The target was the Nitrosopumilus output domain-containing protein from Thermoprotei.

Target sequence: MSRSASLVKRKLEVIYEKFINLQGADFERVLQFHMSLRNIKNVKEVFVKEPLKFKEAFIDIFGEAAWYIMLDVLKNICRKAGIEEKMLEELFGLNRNEKEGDILQNI

Starting binder: QKLEEYYRAFAFYYDKKNDDINPIPTDGFKIPADEDLTVEVLEEKFKELVEKRVGVEVTSAEFKGNIFTFTLSDGNEVFVVLFKSVEPVQ

Folding the sequences together gives this model.
């Protein structure tokens, strides 16, 4: 595993832990249950290792509008923890056109 | 294993002045989904929860899709995401 990928993984672990500490363990248990219905055995691992898969499952459970609220919360956690927000944009794909075209054209 | 439907929710406080949004606890909100449970009943339950948590009066509410947006007297907002959950009976 590259040094850069390992650093990103650790940052995502911190972000997830801070989010769950704010939201609470009951939320994590509910989230894990609904993720398991979508064949995600460990929600923290998927958030860290497969953020796009986490995003897609989250949207399927709670809706797209709820995802953008969640993303703003994650960005706020990054700002408070000194973690670069651009990392979230890259990992979670903030622009719906990323898969269909050059992201520079959408800026 | 027998499964039943429940409504569950989680909430987010948006401090508009600082562009700062954070989750707030919903105290494990879980209520059986049945025909007597309306948007108006849920709105009132969540209004009470929100006012308790943030200590600020709710001045208006909107329900769109699956999200309640509560506007507070100080101009800040709370979003409550409602979802239906299929779970084993305890």
């Amino acid at each position: 595993m590259s040094r850069s990928a390992s650093l990103v993984k650790r940052k995502l672990e911190v972000i997830y832990e801070k989010f769950i500490n704010l939201q609470g363990a009951d939320f994590e248990r509910v989230l894990q249950f609904h993720m398991s219905l979508r064949n995600i055995k460990n929600v923290k691992e998927v958030f860290v290792k497969e953020p796009l898969k986490f995003k897609e499952a989250f949207i399927d459970i709670f809706g797209e509008a709820a995802w953008y609220i969640m993303l703003d919360v994650l960005k706020n956690i990054c700002r408070k923890a000194g973690i670069e927000e651009k990392m979230l944009e890259e990992l979670f794909g903030l622009n719906r056109n990323e898969k269909e075209g050059d992201i520079l054209q959408n800026i | 294993q027998k499964l039943e439907e429940y409504y569950r929710a989680f909430a987010f406080y948006y401090d508009k002045k600082n562009d700062d949004i954070n989750p707030i606890p919903t105290d494990g909100f879980k209520i059986p989904a049945d025909e007597d449970l309306t948007v108006e009943v849920l709105e009132e339950k969540f209004k009470e929860l929100v006012e308790k948590r943030v200590g600020v009066e709710v001045t208006s509410a909107e329900f769109k899709g699956n999200i309640f947006t509560f506007t507070l007297s100080d101009g800040n907002e709370v979003f409550v995401v409602l979802f239906k959950s299929v779970e084993p009976v305890q």

All structures and outcomes described here came from model predictions, and none was measured in an experiment.

The first step swapped K to R at position 84 of the binder, and the prediction was that binding stayed about the same. Both side chains, on strand 6, only grazed the target's H34. Trading one long, positive residue for another probably mattered little at such a peripheral site. The starting binder remained the working design.

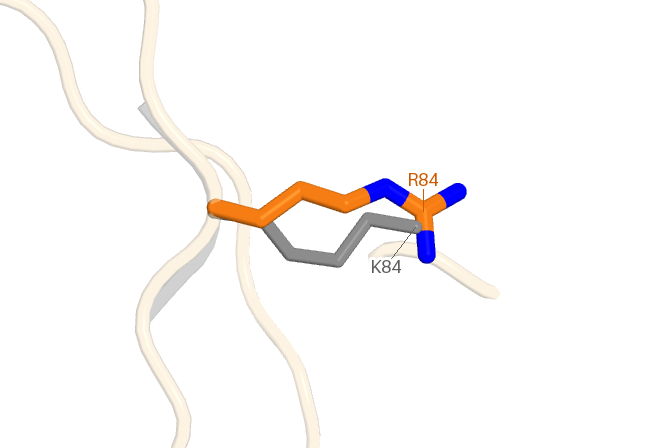
K to R at position 84, with no target residue near enough to draw; close-ups show the old side chain in gray, the new one in orange and target residues in blue. Each close-up shows one of several predicted models, with close polar atoms joined by dashes; the description keeps to bonds found in a majority of the models.

Step 2 combined D to E at position 19, N to E at position 22 and P to A at position 23, and predicted binding worsened. All three lay on strand 2. Position 19 lost its backbone hydrogen bond to the target's R79, and position 22 its hydrogen bond to N76, while A23 still rested against the target's L22 and Q23. A new salt bridge from binder R8 to target D26 evidently did not compensate. The swaps were dropped, with no way to apportion the loss.

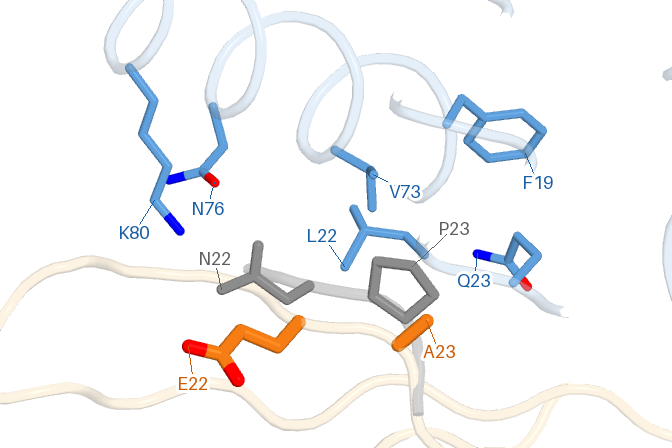
P to A at position 23 and N to E at position 22, with target L22, Q23, N76 and K80.

In step 3, I to W at position 67 was a predicted loss for binding. The isoleucine, on strand 5, had fitted against the target's A65, A66 and I69. Tryptophan kept only A65 and reached I107 instead, and binder F79 lost touch with target I69, although binder F10 picked up target F58. The large ring may have disturbed the neighboring packing. It was not kept.

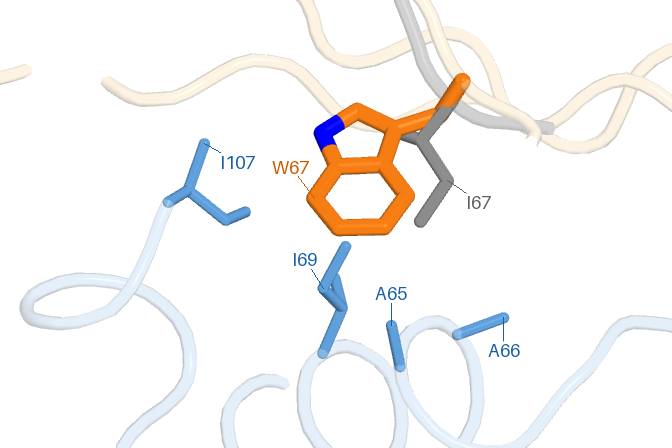
I to W at position 67, with target A65, A66, I69 and I107.

For step 4, the expectation was that F to Q at position 10 weakened binding. The phenylalanine on strand 1 had lain against the target's F27 and F62, whereas glutamine reached only F27. A polar amide was probably a poorer partner for this aromatic surface than another ring, and F10 stayed.

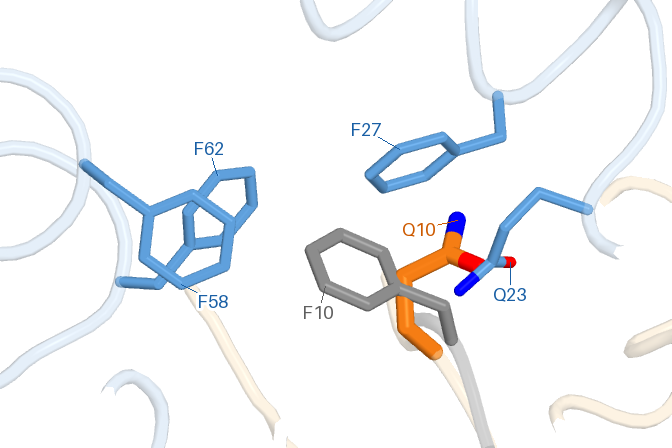
F to Q at position 10, with target Q23, F27, F58 and F62.

Step 5 swapped I to M at position 67, and modelled binding worsened sharply. Methionine held on to the target's I69 but let go of A65 and A66. It is hydrophobic like isoleucine, so that property alone was evidently not enough here. The contacts did not account for the size of the drop, and the swap was discarded.

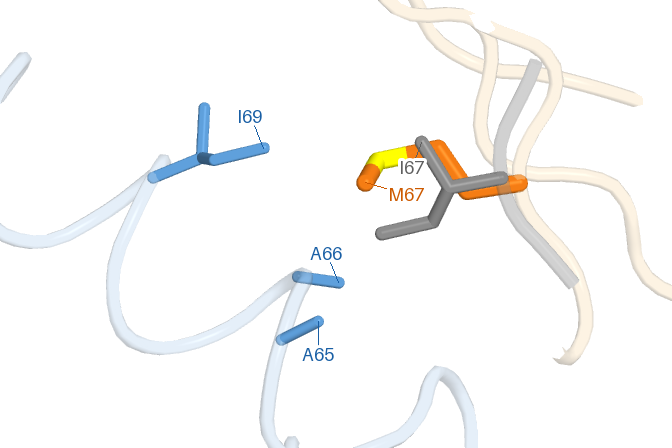
I to M at position 67, with target A65, A66 and I69.

In step 6, F to D at position 10, I to L at position 21 and E to L at position 87 were together a predicted loss. D10 gave up the target's F27 and F62 for a hydrogen bond to Q23. Binder L21 added target I69 to its contacts with D72 and V73 but lost the backbone hydrogen bond to N76, and L87 touched target F33 as the glutamate had. Elsewhere, binder R8 gained target D26 and F27, while binder D20 and V81 lost target K80 and A66, respectively. Removing the ring at position 10 plausibly contributed, as in step 4. None of the three was kept.

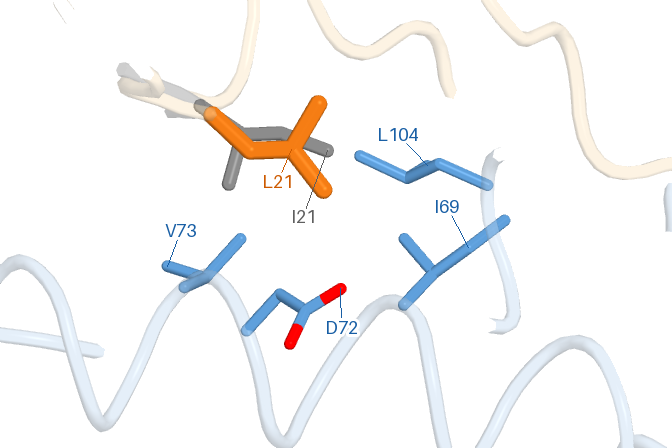
I to L at position 21, with target I69, D72, V73 and L104.

Step 7 made F to L at position 12, D to S at position 19 and I to K at position 24, and the prediction was that binding weakened greatly. The binder could no longer be placed reliably, so there were no new contacts to read. F12 had covered the target's I69 and V73, D19 had bonded to target R79 through the backbone, and loop residue I24 had made no lasting contact. Shrinking F12 was one possible cause, and the set was rejected.

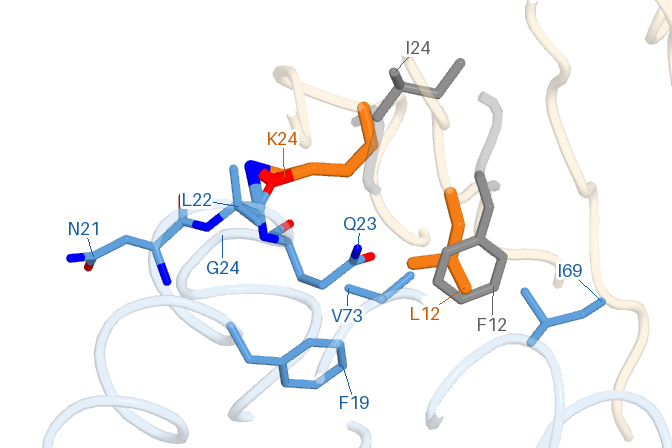
F to L at position 12 and I to K at position 24, with target L22, Q23, I69 and V73.

Step 8 brought I to M at position 21, N to F at position 22 and F to V at position 83, and computed binding fell steeply. M21 touched the target's I69, D72 and V73, but positions 21 and 22 both lost their hydrogen bonds to target N76, and F22 merely brushed V73. On strand 6, V83 kept target F62 but not V30. Binder D20 moved its salt bridge from target K80 to R79. Two separate parts of the interface had thinned at once, and the working design was unchanged.

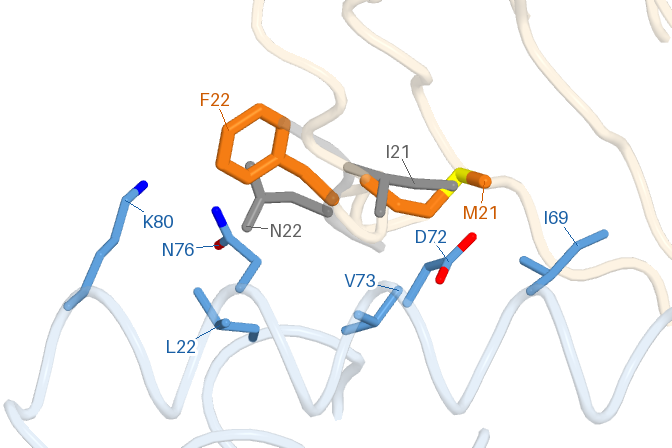
I to M at position 21 and N to F at position 22, with target I69, D72, V73 and N76.

In step 9, V to D at position 81, F to G at position 83 and E to L at position 87 were a large predicted loss. No trustworthy arrangement of the complex emerged. These strand 6 residues had met the target's A66, V30 with F62, and F33, respectively. Placing a charge against a nonpolar surface while deleting a nearby ring probably undermined that patch. The swaps were set aside.

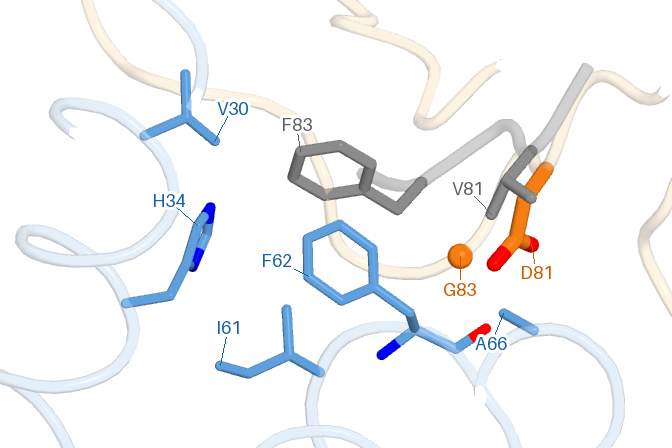
F to G at position 83 and V to D at position 81, with target V30, I61, F62 and A66.

For step 10, the forecast was that P to T at position 23 weakened binding. Threonine preserved the packing against the target's L22 and Q23 and even added a hydrogen bond to the L22 backbone. The contacts therefore did not explain the loss. Proline restricts the backbone, which may have helped hold this stretch in shape, and it was retained.

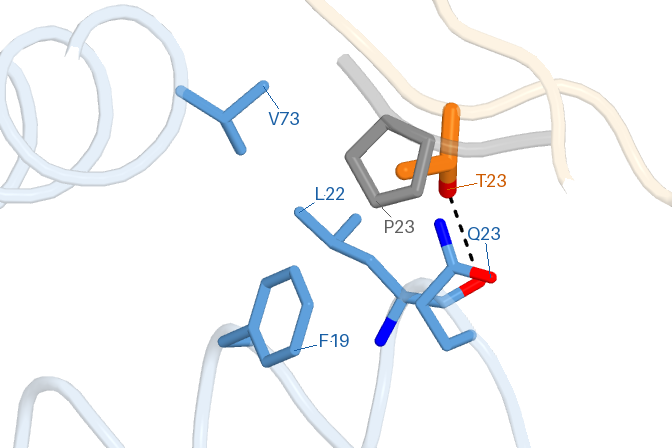
P to T at position 23, with target F19, L22, Q23 and V73.

Step 11 swapped F to V at position 83 alone, and predicted binding worsened. As in step 8, valine reached the target's F62 but not V30, probably being too small to cover the same surface. The loss was milder than in that step, suggesting that the swaps at positions 21 and 22 had added to it there. F83 stayed.

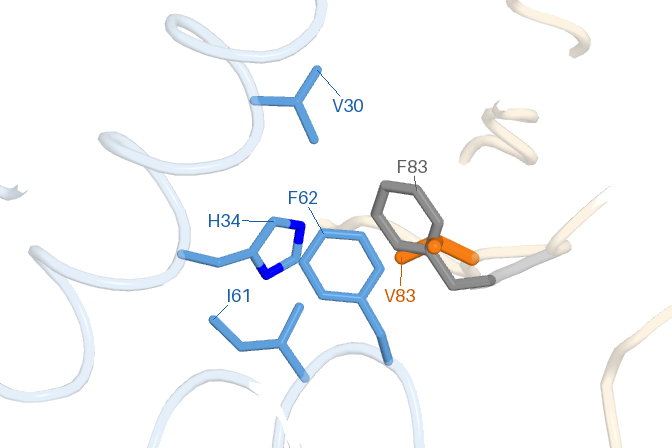
F to V at position 83, with target V30, H34, I61 and F62.

In step 12, P to Y at position 23 was a computed loss for binding. Tyrosine still lay against the target's L22 and Q23 and gained a hydrogen bond to the Q23 backbone. Small and large replacements had now both kept these contacts and fared worse, consistent with a role for proline's rigidity. The swap was not adopted.

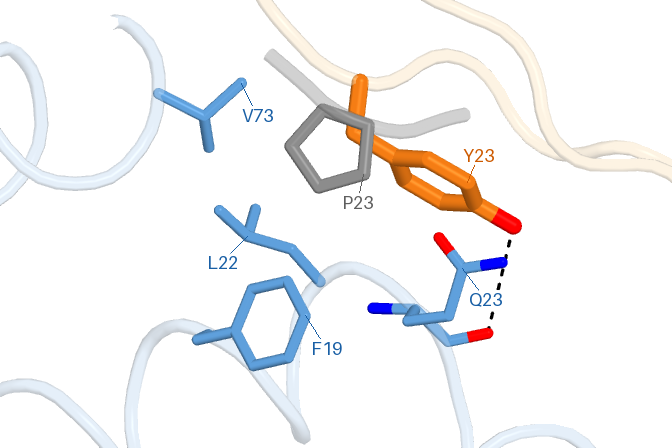
P to Y at position 23, with target F19, L22, Q23 and V73.

Step 13 made T to D at position 38, I to V at position 67 and S to T at position 85, and the expectation was that binding weakened markedly. Position 38, in a loop, had no regular target contact either way. T85 kept the hydrogen bond to target H34 and added packing against it. The shorter V67 lost target A66 and only skimmed A65 and I69. That was the most visible loss, though not an isolated cause, and all three were dropped.

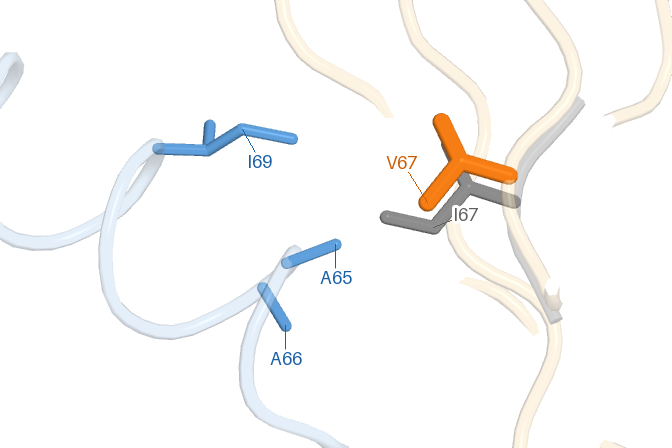
I to V at position 67, with target A65, A66 and I69.

Step 14 swapped I to K at position 67, and modelled binding roughly held. Lysine leaned only on the target's A65, while binder V86 gained a backbone hydrogen bond to target H34. That bond may have offset the reduced packing, but the contacts did not clearly explain why lysine was tolerated and methionine was not. The working design kept I67.

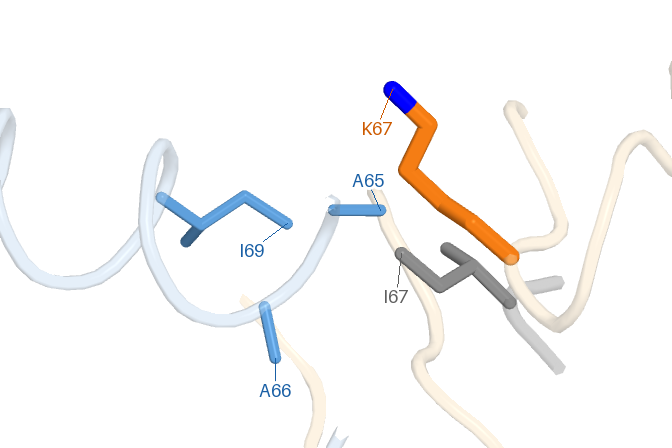
I to K at position 67, with target A65, A66 and I69.

In step 15, T to K at position 26 was a predicted gain for binding. Neither residue made a stable target contact from this loop. Elsewhere, binder R8 formed a salt bridge with target D26, and binder F10 lost target F62. The benefit may have been indirect, through loop shape or charge, although the same salt bridge had appeared in steps 2 and 6 without rescuing them. This variant became the working design.

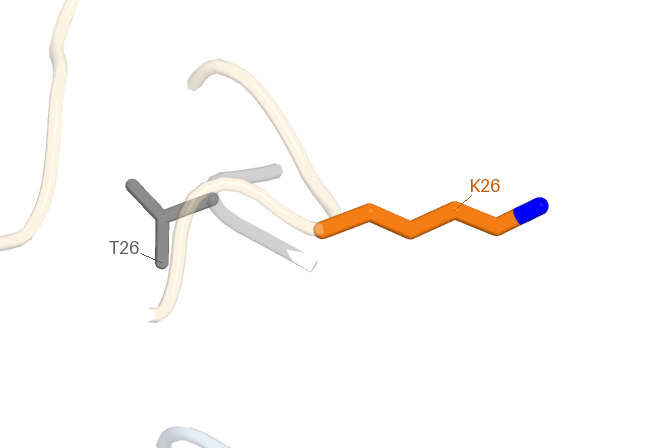
T to K at position 26, with no target residue near enough to draw.

For step 16, the prediction was that R to E at position 8 weakened binding relative to the new working design. The arginine on strand 1 had paired with the target's D26 and lain against V30, despite the nearby positive R29. Glutamate lost the bridge and hardly reached V30. Binder F83 and P88 also lost target I61 and F33, respectively, while binder F10 gained target F58 and F62 and binder N22 bonded to K80. Pairing with D26 apparently mattered more than relieving repulsion from R29, and R8 stayed.

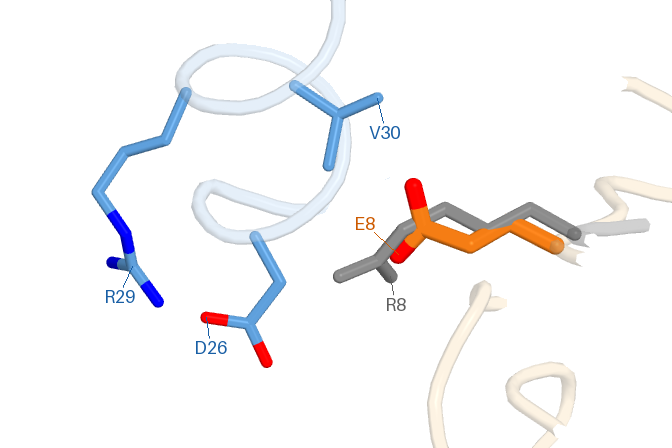
R to E at position 8, with target D26, R29 and V30.

Step 17 combined F to H at position 12, P to S at position 25 and F to S at position 83, and predicted binding dropped sharply. The complex had no dependable pose. F12 had covered the target's I69 and V73, and F83 its V30, I61 and F62, whereas P25 had only grazed L22 and Q23. Making both hydrophobic anchors more polar was the likely problem. The set was discarded.

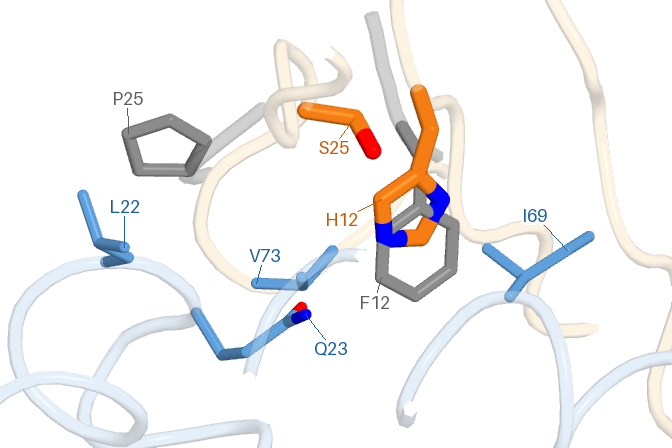
F to H at position 12 and P to S at position 25, with target L22, Q23, I69 and V73.

In step 18, I to V at position 21, P to G at position 25 and D to T at position 34 were together a predicted gain. V21 kept the target's D72 and V73 but lost the backbone hydrogen bond to N76, and loop residues G25 and T34 made no persistent contact. Binder K26 now bonded to the backbone of target N21, and binder F12 reached Q23. Binder D20 lost its polar links to target N76 and K80 but packed against N76, and binder F83 lost V30. Glycine may have let the loop settle closer, though no swap could be credited alone. All three were carried forward.

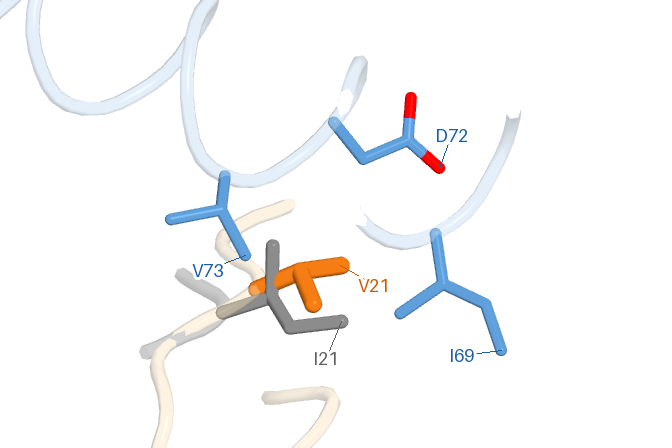
I to V at position 21, with target I69, D72 and V73.

The best design overall carried the swaps from steps 15 and 18. It was predicted to bind far better than the starting binder, with a confidently modelled interface.

Final binder: QKLEEYYRAFAFYYDKKNDDVNPIGKDGFKIPATEDLTVEVLEEKFKELVEKRVGVEVTSAEFKGNIFTFTLSDGNEVFVVLFKSVEPVQ

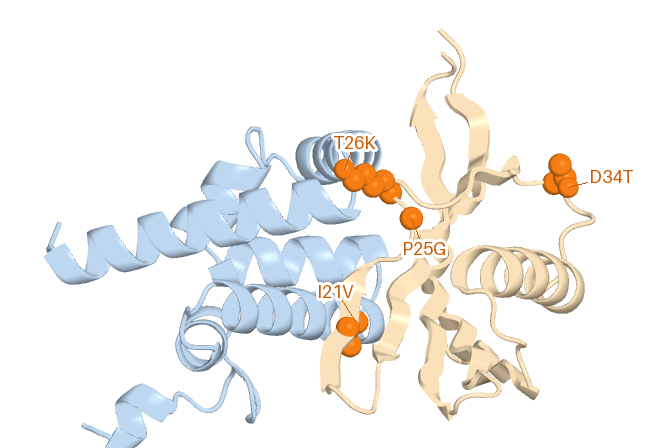
The final complex, with the target in pale blue, the binder in pale orange and side chains differing from the start as orange spheres.

The predictions favored a binder that covered the target's helices with hydrophobic side chains. Phenylalanines at binder positions 10, 12 and 83 met target F27, the I69 and V73 patch, and the I61 and F62 patch, respectively. Binder I67, F79 and V81 covered target A65, I69 and A66, and binder P88 met F33. Around these, the favored design had arginine at position 8 for target D26, a valine at 21 against target D72 and V73, and proline at 23. Binder D19 and D20 engaged target R79, binder N22 bonded to N76, binder S85 to H34, and binder N66 to the F62 backbone.

The predictions also favored a loop with G25 and K26, in which binder K26 and D27 hydrogen-bonded to the target backbone at N21, Q23 and A25 to F27. They disfavored smaller or polar replacements for the three phenylalanines, although position 12 was only changed alongside other swaps. They also went against a negative charge at position 8, replacing P23 even for an extra hydrogen bond, and treating hydrophobic residues at position 67 as interchangeable.